# Antibody Fv design against a Mycoplasmopsis gallinacea Asp23/Gls24 family envelope stress response protein

Target sequence: MNSITISNNKILTYVVEESALFDAINIAIKQIKYVRLIGEPRLSFDDSKSNLQIYLSIKINTKNEGIDSFDVLKEVVSSVEKACSFLIDQKPINVQVVVLDNN

Starting Fv: VH: EVQLLESGGGLVQPGGSLRLSCAASGFLVELYGMNWVRQAPGKGLEWVSSISGRGGITYYADSLKGRFTISRDNSKNTLYLQMNSLRAEDTAVYYCARQRSTYFDIWGQGTLVTVSS VL: QSVLTQPPSASGTPGQRVTISCTGTSSNDGMGDNVSWYQQLPGTAPKLLIYGGNIRASGVPNRFSGSKSGTSASLAISGLRSEDFADYYCGTADLSSLTLVFGGGTRLEIK

The site was a largely helical surface with an adjoining loop. Below, H: and L: mark the antibody's heavy and light chains, and unprefixed residues belong to the target. Numbering is sequential along each chain.

At the start, L:Leu95, L:Leu98 and L:Leu100 of CDR-L3 gathered around Phe86, while H:Tyr59 and H:Gln99 hydrogen-bonded to its backbone. Further out, the light chain met Ile27 and Gln31, and H:Arg54 lay against Gln90, Lys91 and Pro92.

All structures and changes in binding were computed predictions, not measurements. Each step was made from, and compared with, the best design so far, called the parent.

Step 1. With H:Tyr59Ile in CDR-H2 and H:Ser101Asp in CDR-H3, the modelled interface deteriorated sharply. The tyrosine had rested on Lys82 and Phe86 and hydrogen-bonded to both backbones, while the serine had grazed Glu17, Phe86 and Leu87. The variant could not be placed reliably. Isoleucine lacks the hydroxyl, and aspartate may have been repelled by Glu17, so either replacement could have been responsible.

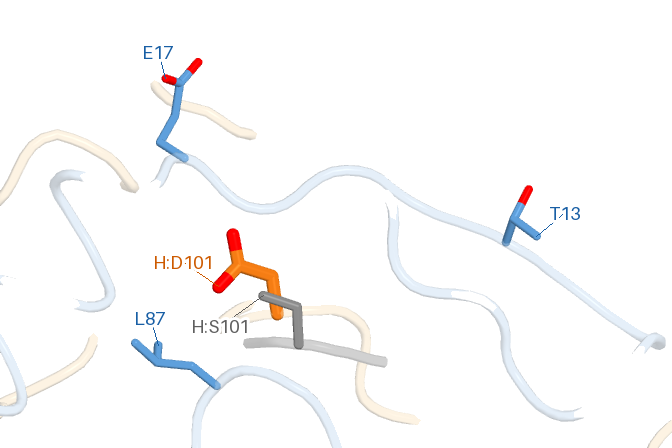
H:Ser101Asp is shown with the old side chain in gray, the new one in orange, and target residues Thr13, Glu17 and Leu87 in blue. Throughout, dashed lines are the polar contacts of just the one model drawn; the text follows the consensus of the predictions, so the two can differ.

Step 2. L:Thr99Phe in CDR-L3 made the modelled interface much worse. The threonine had only brushed Phe86, and no dependable pose emerged for the variant. A rigid ring here may have disturbed the neighbouring leucines that held Phe86.

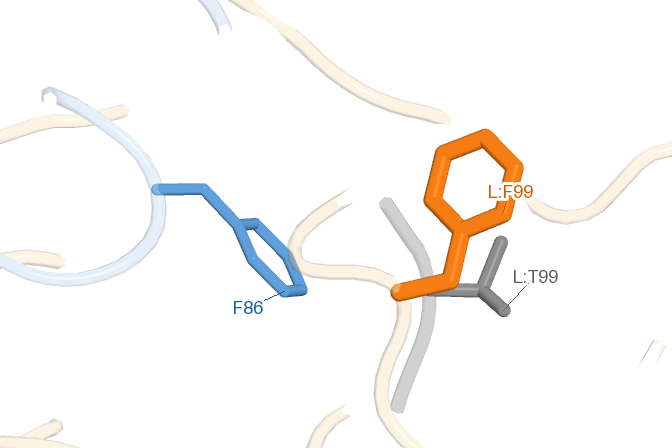
L:Thr99Phe appears beside Phe86, with the variant laid onto the parent's pose.

Step 3. After H:Tyr59Leu alone, the modelled interface deteriorated severely. The binding geometry became uncertain. Leucine is hydrophobic but offers neither a flat ring nor a hydroxyl, suggesting that Lys82 and Phe86 needed the tyrosine's shape, its hydrogen bonds to their backbones, or both.

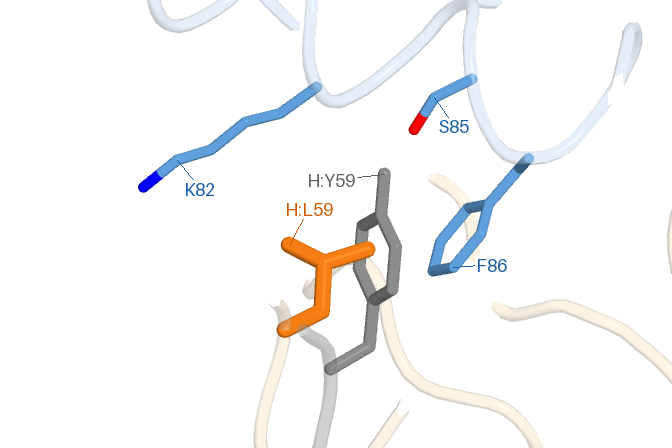
H:Tyr59Leu is shown with Lys82, Ser85 and Phe86.

Step 4. L:Asn34Tyr in CDR-L1 came with L:Leu100Phe in CDR-L3, and the modelled interface improved. Where the asparagine had scarcely reached Ala20, the longer tyrosine lay against it and hydrogen-bonded to Asp23. The phenylalanine kept the leucine's contact with Phe86, now between two aromatic residues, and H:Arg54 lost its packing against Lys91. Either replacement might have supplied the gain, and both were carried forward.

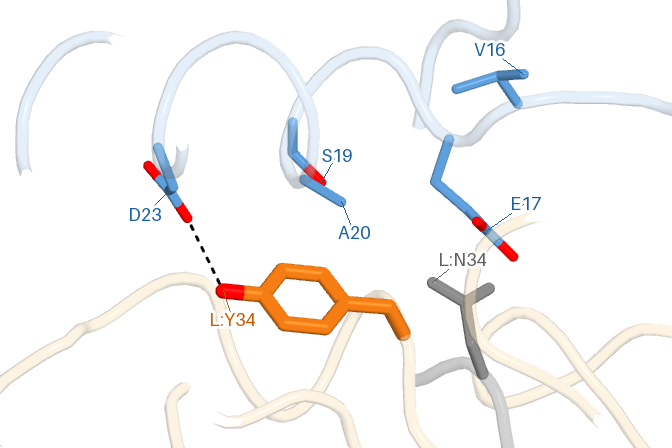
L:Asn34Tyr is drawn with Val16, Glu17, Ser19, Ala20 and Asp23.

Step 5. The replacement H:Ile57Arg in CDR-H2 brought a large deterioration in the modelled interface. In the parent, the isoleucine made only glancing contact with Lys82 and Ser85. The variant had no trustworthy pose, but a long, positive side chain near Lys82 could have caused crowding or repulsion.

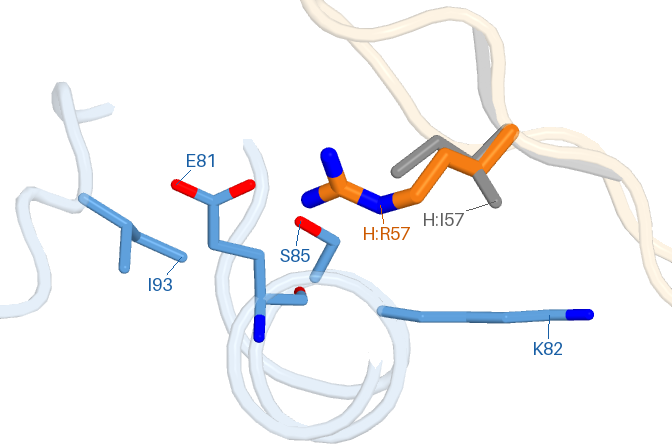
H:Ile57Arg is superimposed on the parent's pose, near Glu81, Lys82, Ser85 and Ile93.

Step 6. With H:Gln99Trp in CDR-H3, the modelled interface worsened greatly. The glutamine had hydrogen-bonded to the backbone of Phe86. The bulky indole probably could not reproduce that bond in the same space, although the variant's placement was too uncertain to show this.

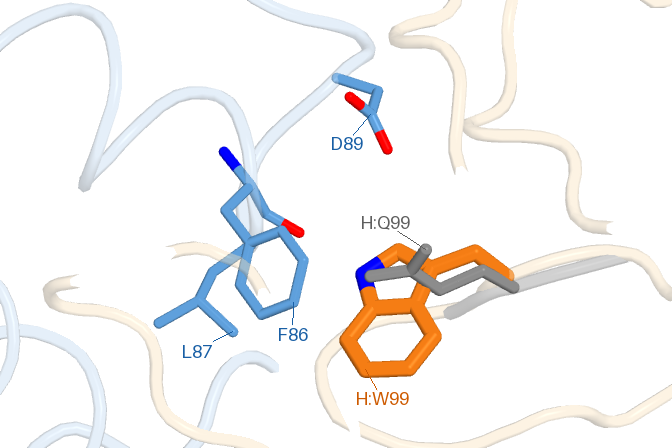
H:Gln99Trp is overlaid on the parent's pose, with Phe86, Leu87 and Asp89.

Step 7. H:Tyr59Ile was paired with H:Thr102Val in CDR-H3, and the modelled interface deteriorated steeply. The isoleucine made no consistent contact, giving up the tyrosine's packing and hydrogen bonds at Lys82 and Phe86. The valine, like the threonine, only skimmed the target. Elsewhere, contacts formed with Ile11 and Phe86 while others with Pro92 and Leu87 disappeared. Given step 3, losing the tyrosine was the likelier cause.

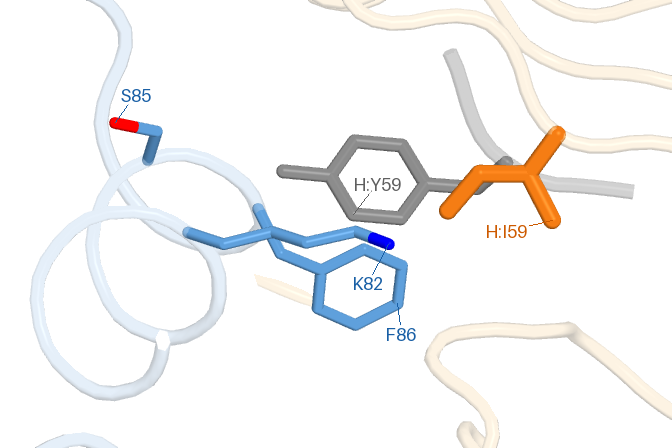
H:Tyr59Ile appears with Lys82, Ser85 and Phe86.

Step 8. L:Thr99Lys left the modelled interface essentially unchanged, and the parent was kept. Both side chains only grazed Phe86. H:Ser101 gained a backbone hydrogen bond to Leu87, and L:Ala93 gained packing against Phe86 as L:Leu95 lost it. Flexible lysine perhaps found room where phenylalanine had not.

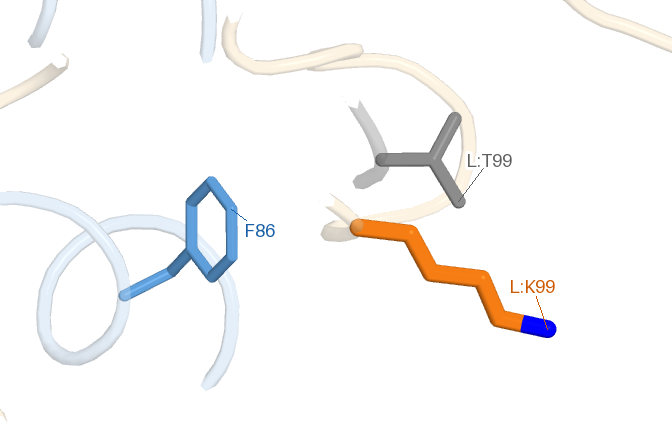
L:Thr99Lys is shown next to Phe86.

Step 9. After H:Gly53Tyr in CDR-H2, the modelled interface held level, so the replacement was not retained. Glycine had hardly met Asp89, whereas tyrosine lay along Asp89, Gln90 and Lys91 and hydrogen-bonded to the backbones of the last two. Other shifts included a new salt bridge from H:Arg100 to Glu17 and the loss of H:Arg54 packing against Pro92. The contacts did not explain the lack of benefit.

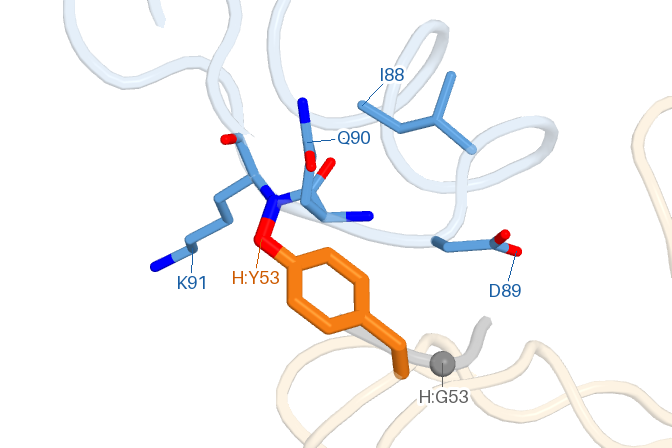
H:Gly53Tyr is drawn with Ile88, Asp89, Gln90 and Lys91.

Step 10. H:Leu28Thr in CDR-H1 improved the modelled interface, and the variant became the parent. Neither the leucine nor the smaller, more polar threonine touched the target consistently, and the only contact change was that H:Arg54 ceased packing against Pro92. The gain therefore went unexplained.

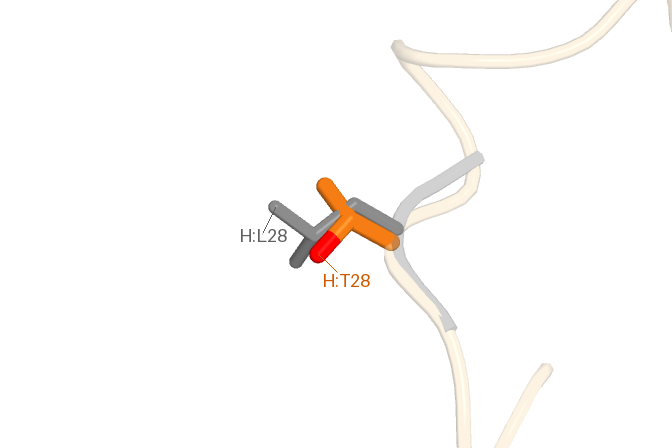
H:Leu28Thr is shown with the old binder laid onto the new pose and no target residue near enough to draw.

Step 11. When H:Arg100Glu in CDR-H3 was combined with L:Leu95Pro in CDR-L3, the modelled interface deteriorated drastically. The arginine had formed a salt bridge with Asp89, and the leucine had nestled among Asp23, Ala24, Phe86 and Leu87. No reliable pose was found. Glutamate may have been repelled by Asp89, while proline may have reduced packing or bent the loop.

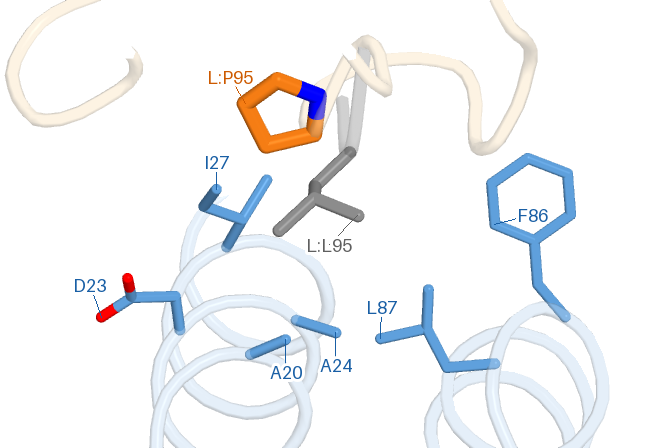
L:Leu95Pro is laid onto the parent's pose, among Ala20, Asp23, Ala24, Ile27, Phe86 and Leu87.

Step 12. H:Leu31Thr in CDR-H1 made little difference to the modelled interface and was not kept. The leucine's packing against Gln90 gave way to faint contact with Asp89 and Gln90, while H:Ser101 settled against Glu17. These changes were apparently minor or offset each other.

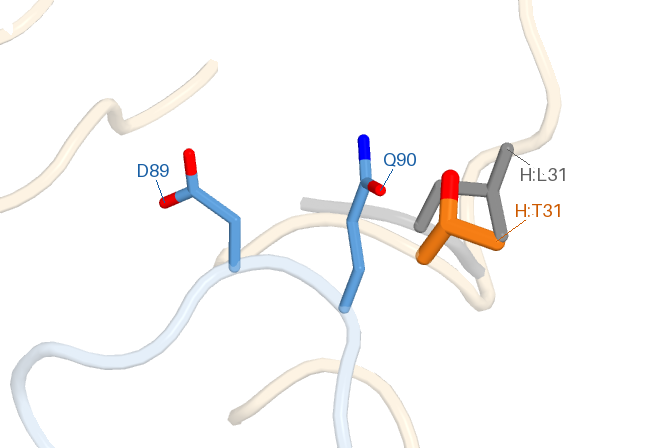
H:Leu31Thr appears beside Asp89 and Gln90.

Step 13. With H:Tyr32Lys in CDR-H1, the modelled interface improved, giving a new parent. The tyrosine had only brushed Asp89, but the lysine formed a salt bridge with it. H:Arg100 switched its own salt bridge from Asp89 to Glu17, and both it and H:Ser101 packed against that glutamate. The benefit plausibly came from giving each of the two acidic residues its own positive partner.

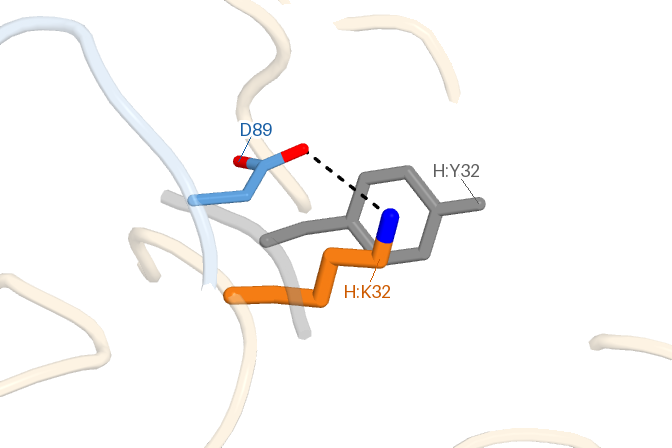
H:Tyr32Lys is shown with Asp89.

Step 14. Following L:Thr99Val, the modelled interface stayed about the same, and the parent remained. Valine resembles threonine in shape and made the same marginal contact with Phe86, suggesting that the hydroxyl was dispensable.

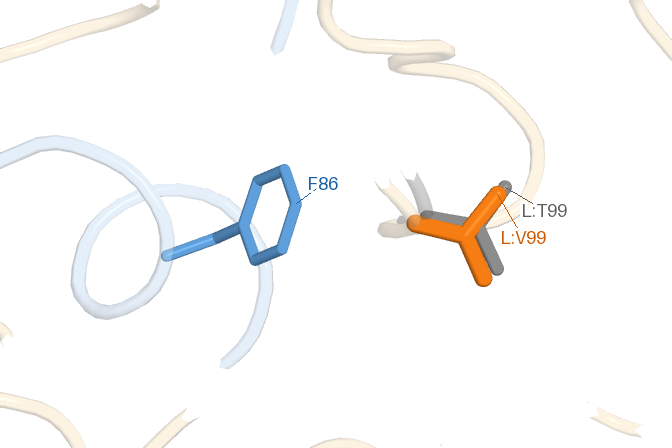
L:Thr99Val is drawn beside Phe86.

Step 15. H:Arg100His and L:Leu95Trp were made together, and the modelled interface deteriorated. Histidine still lay against Glu17, but hydrogen bonds to Glu17 and Asp89 replaced the salt bridge, and H:Tyr103 lost its hydrogen bond to Glu17. Tryptophan kept all the leucine's contacts and added Ala20. Weaker charge pairing was a plausible cause, though strain from the larger ring could not be excluded.

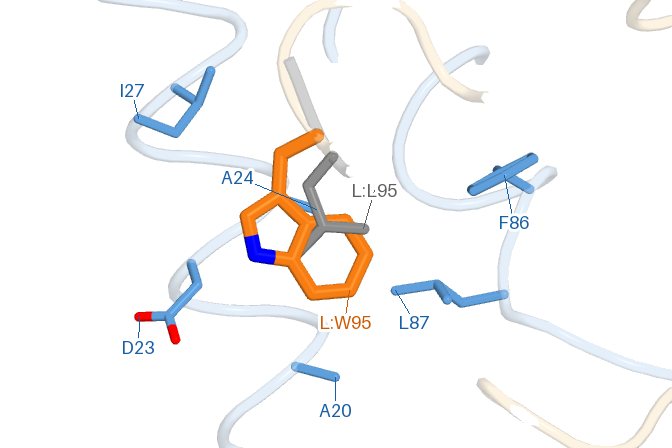
L:Leu95Trp appears among Ala20, Asp23, Ala24, Ile27, Phe86 and Leu87.

Step 16. H:Arg54Gly in CDR-H2 and L:Ser96Ala in CDR-L3 left the modelled interface much as it was, and neither was adopted. The arginine by now only skimmed Asp89 and Lys91, and glycine grazed Gln90. Alanine preserved the hydrogen bond to Gln31, which used the binder's backbone, although L:Leu95 lost its packing against Ile27. Neither original side chain seemed to contribute much.

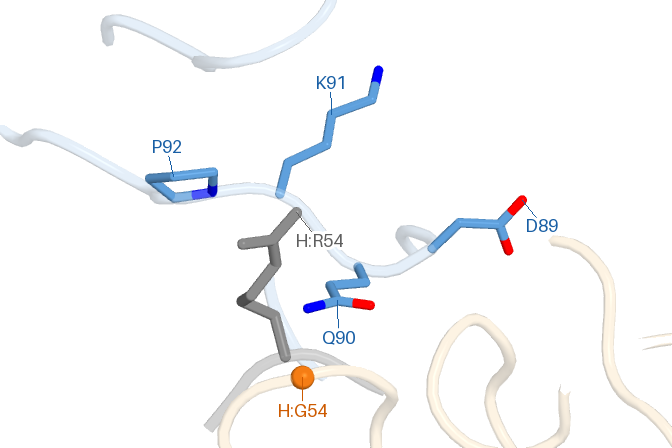
H:Arg54Gly is shown with Asp89, Gln90, Lys91 and Pro92.

The best design came from step 13 and carried H:Leu28Thr, H:Tyr32Lys, L:Asn34Tyr and L:Leu100Phe. Its modelled interface was confidently placed and greatly improved over the start.

Final Fv: VH: EVQLLESGGGLVQPGGSLRLSCAASGFTVELKGMNWVRQAPGKGLEWVSSISGRGGITYYADSLKGRFTISRDNSKNTLYLQMNSLRAEDTAVYYCARQRSTYFDIWGQGTLVTVSS VL: QSVLTQPPSASGTPGQRVTISCTGTSSNDGMGDYVSWYQQLPGTAPKLLIYGGNIRASGVPNRFSGSKSGTSASLAISGLRSEDFADYYCGTADLSSLTFVFGGGTRLEIK

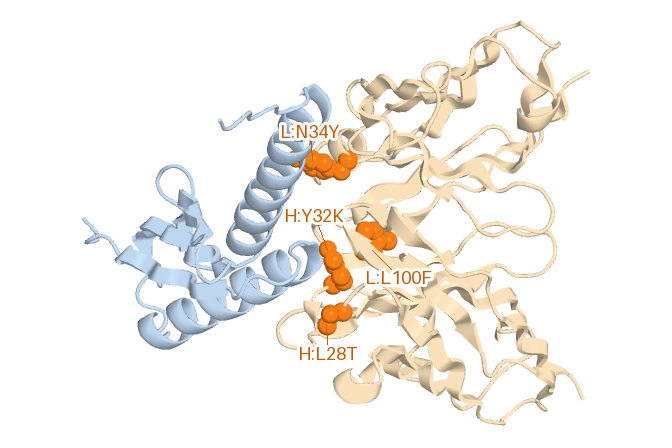
The final complex is shown with the target in pale blue, the binder in pale orange, and side chains that differ from the start as orange spheres.

Overall, the predictions favored a hydrophobic cluster around Phe86, built from L:Leu95, L:Leu98 and L:Phe100, with H:Tyr59 and H:Gln99 hydrogen-bonding to the target backbone. Around it, they favored positive partners for the acidic residues: H:Lys32 for Asp89 and H:Arg100 for Glu17. L:Tyr34, introduced together with L:Phe100, supplied a ring and a hydroxyl along the helix from Val16 to Asp23. H:Thr28 was also preferred, for no evident reason.

The predictions disfavored aliphatic replacements for H:Tyr59, large aromatics in place of H:Gln99 or L:Thr99, and arginine in place of H:Ile57, near Lys82. Replacing H:Arg100 and L:Leu95 together was also unfavorable, and extra contacts with Gln90 and Lys91 brought no predicted gain.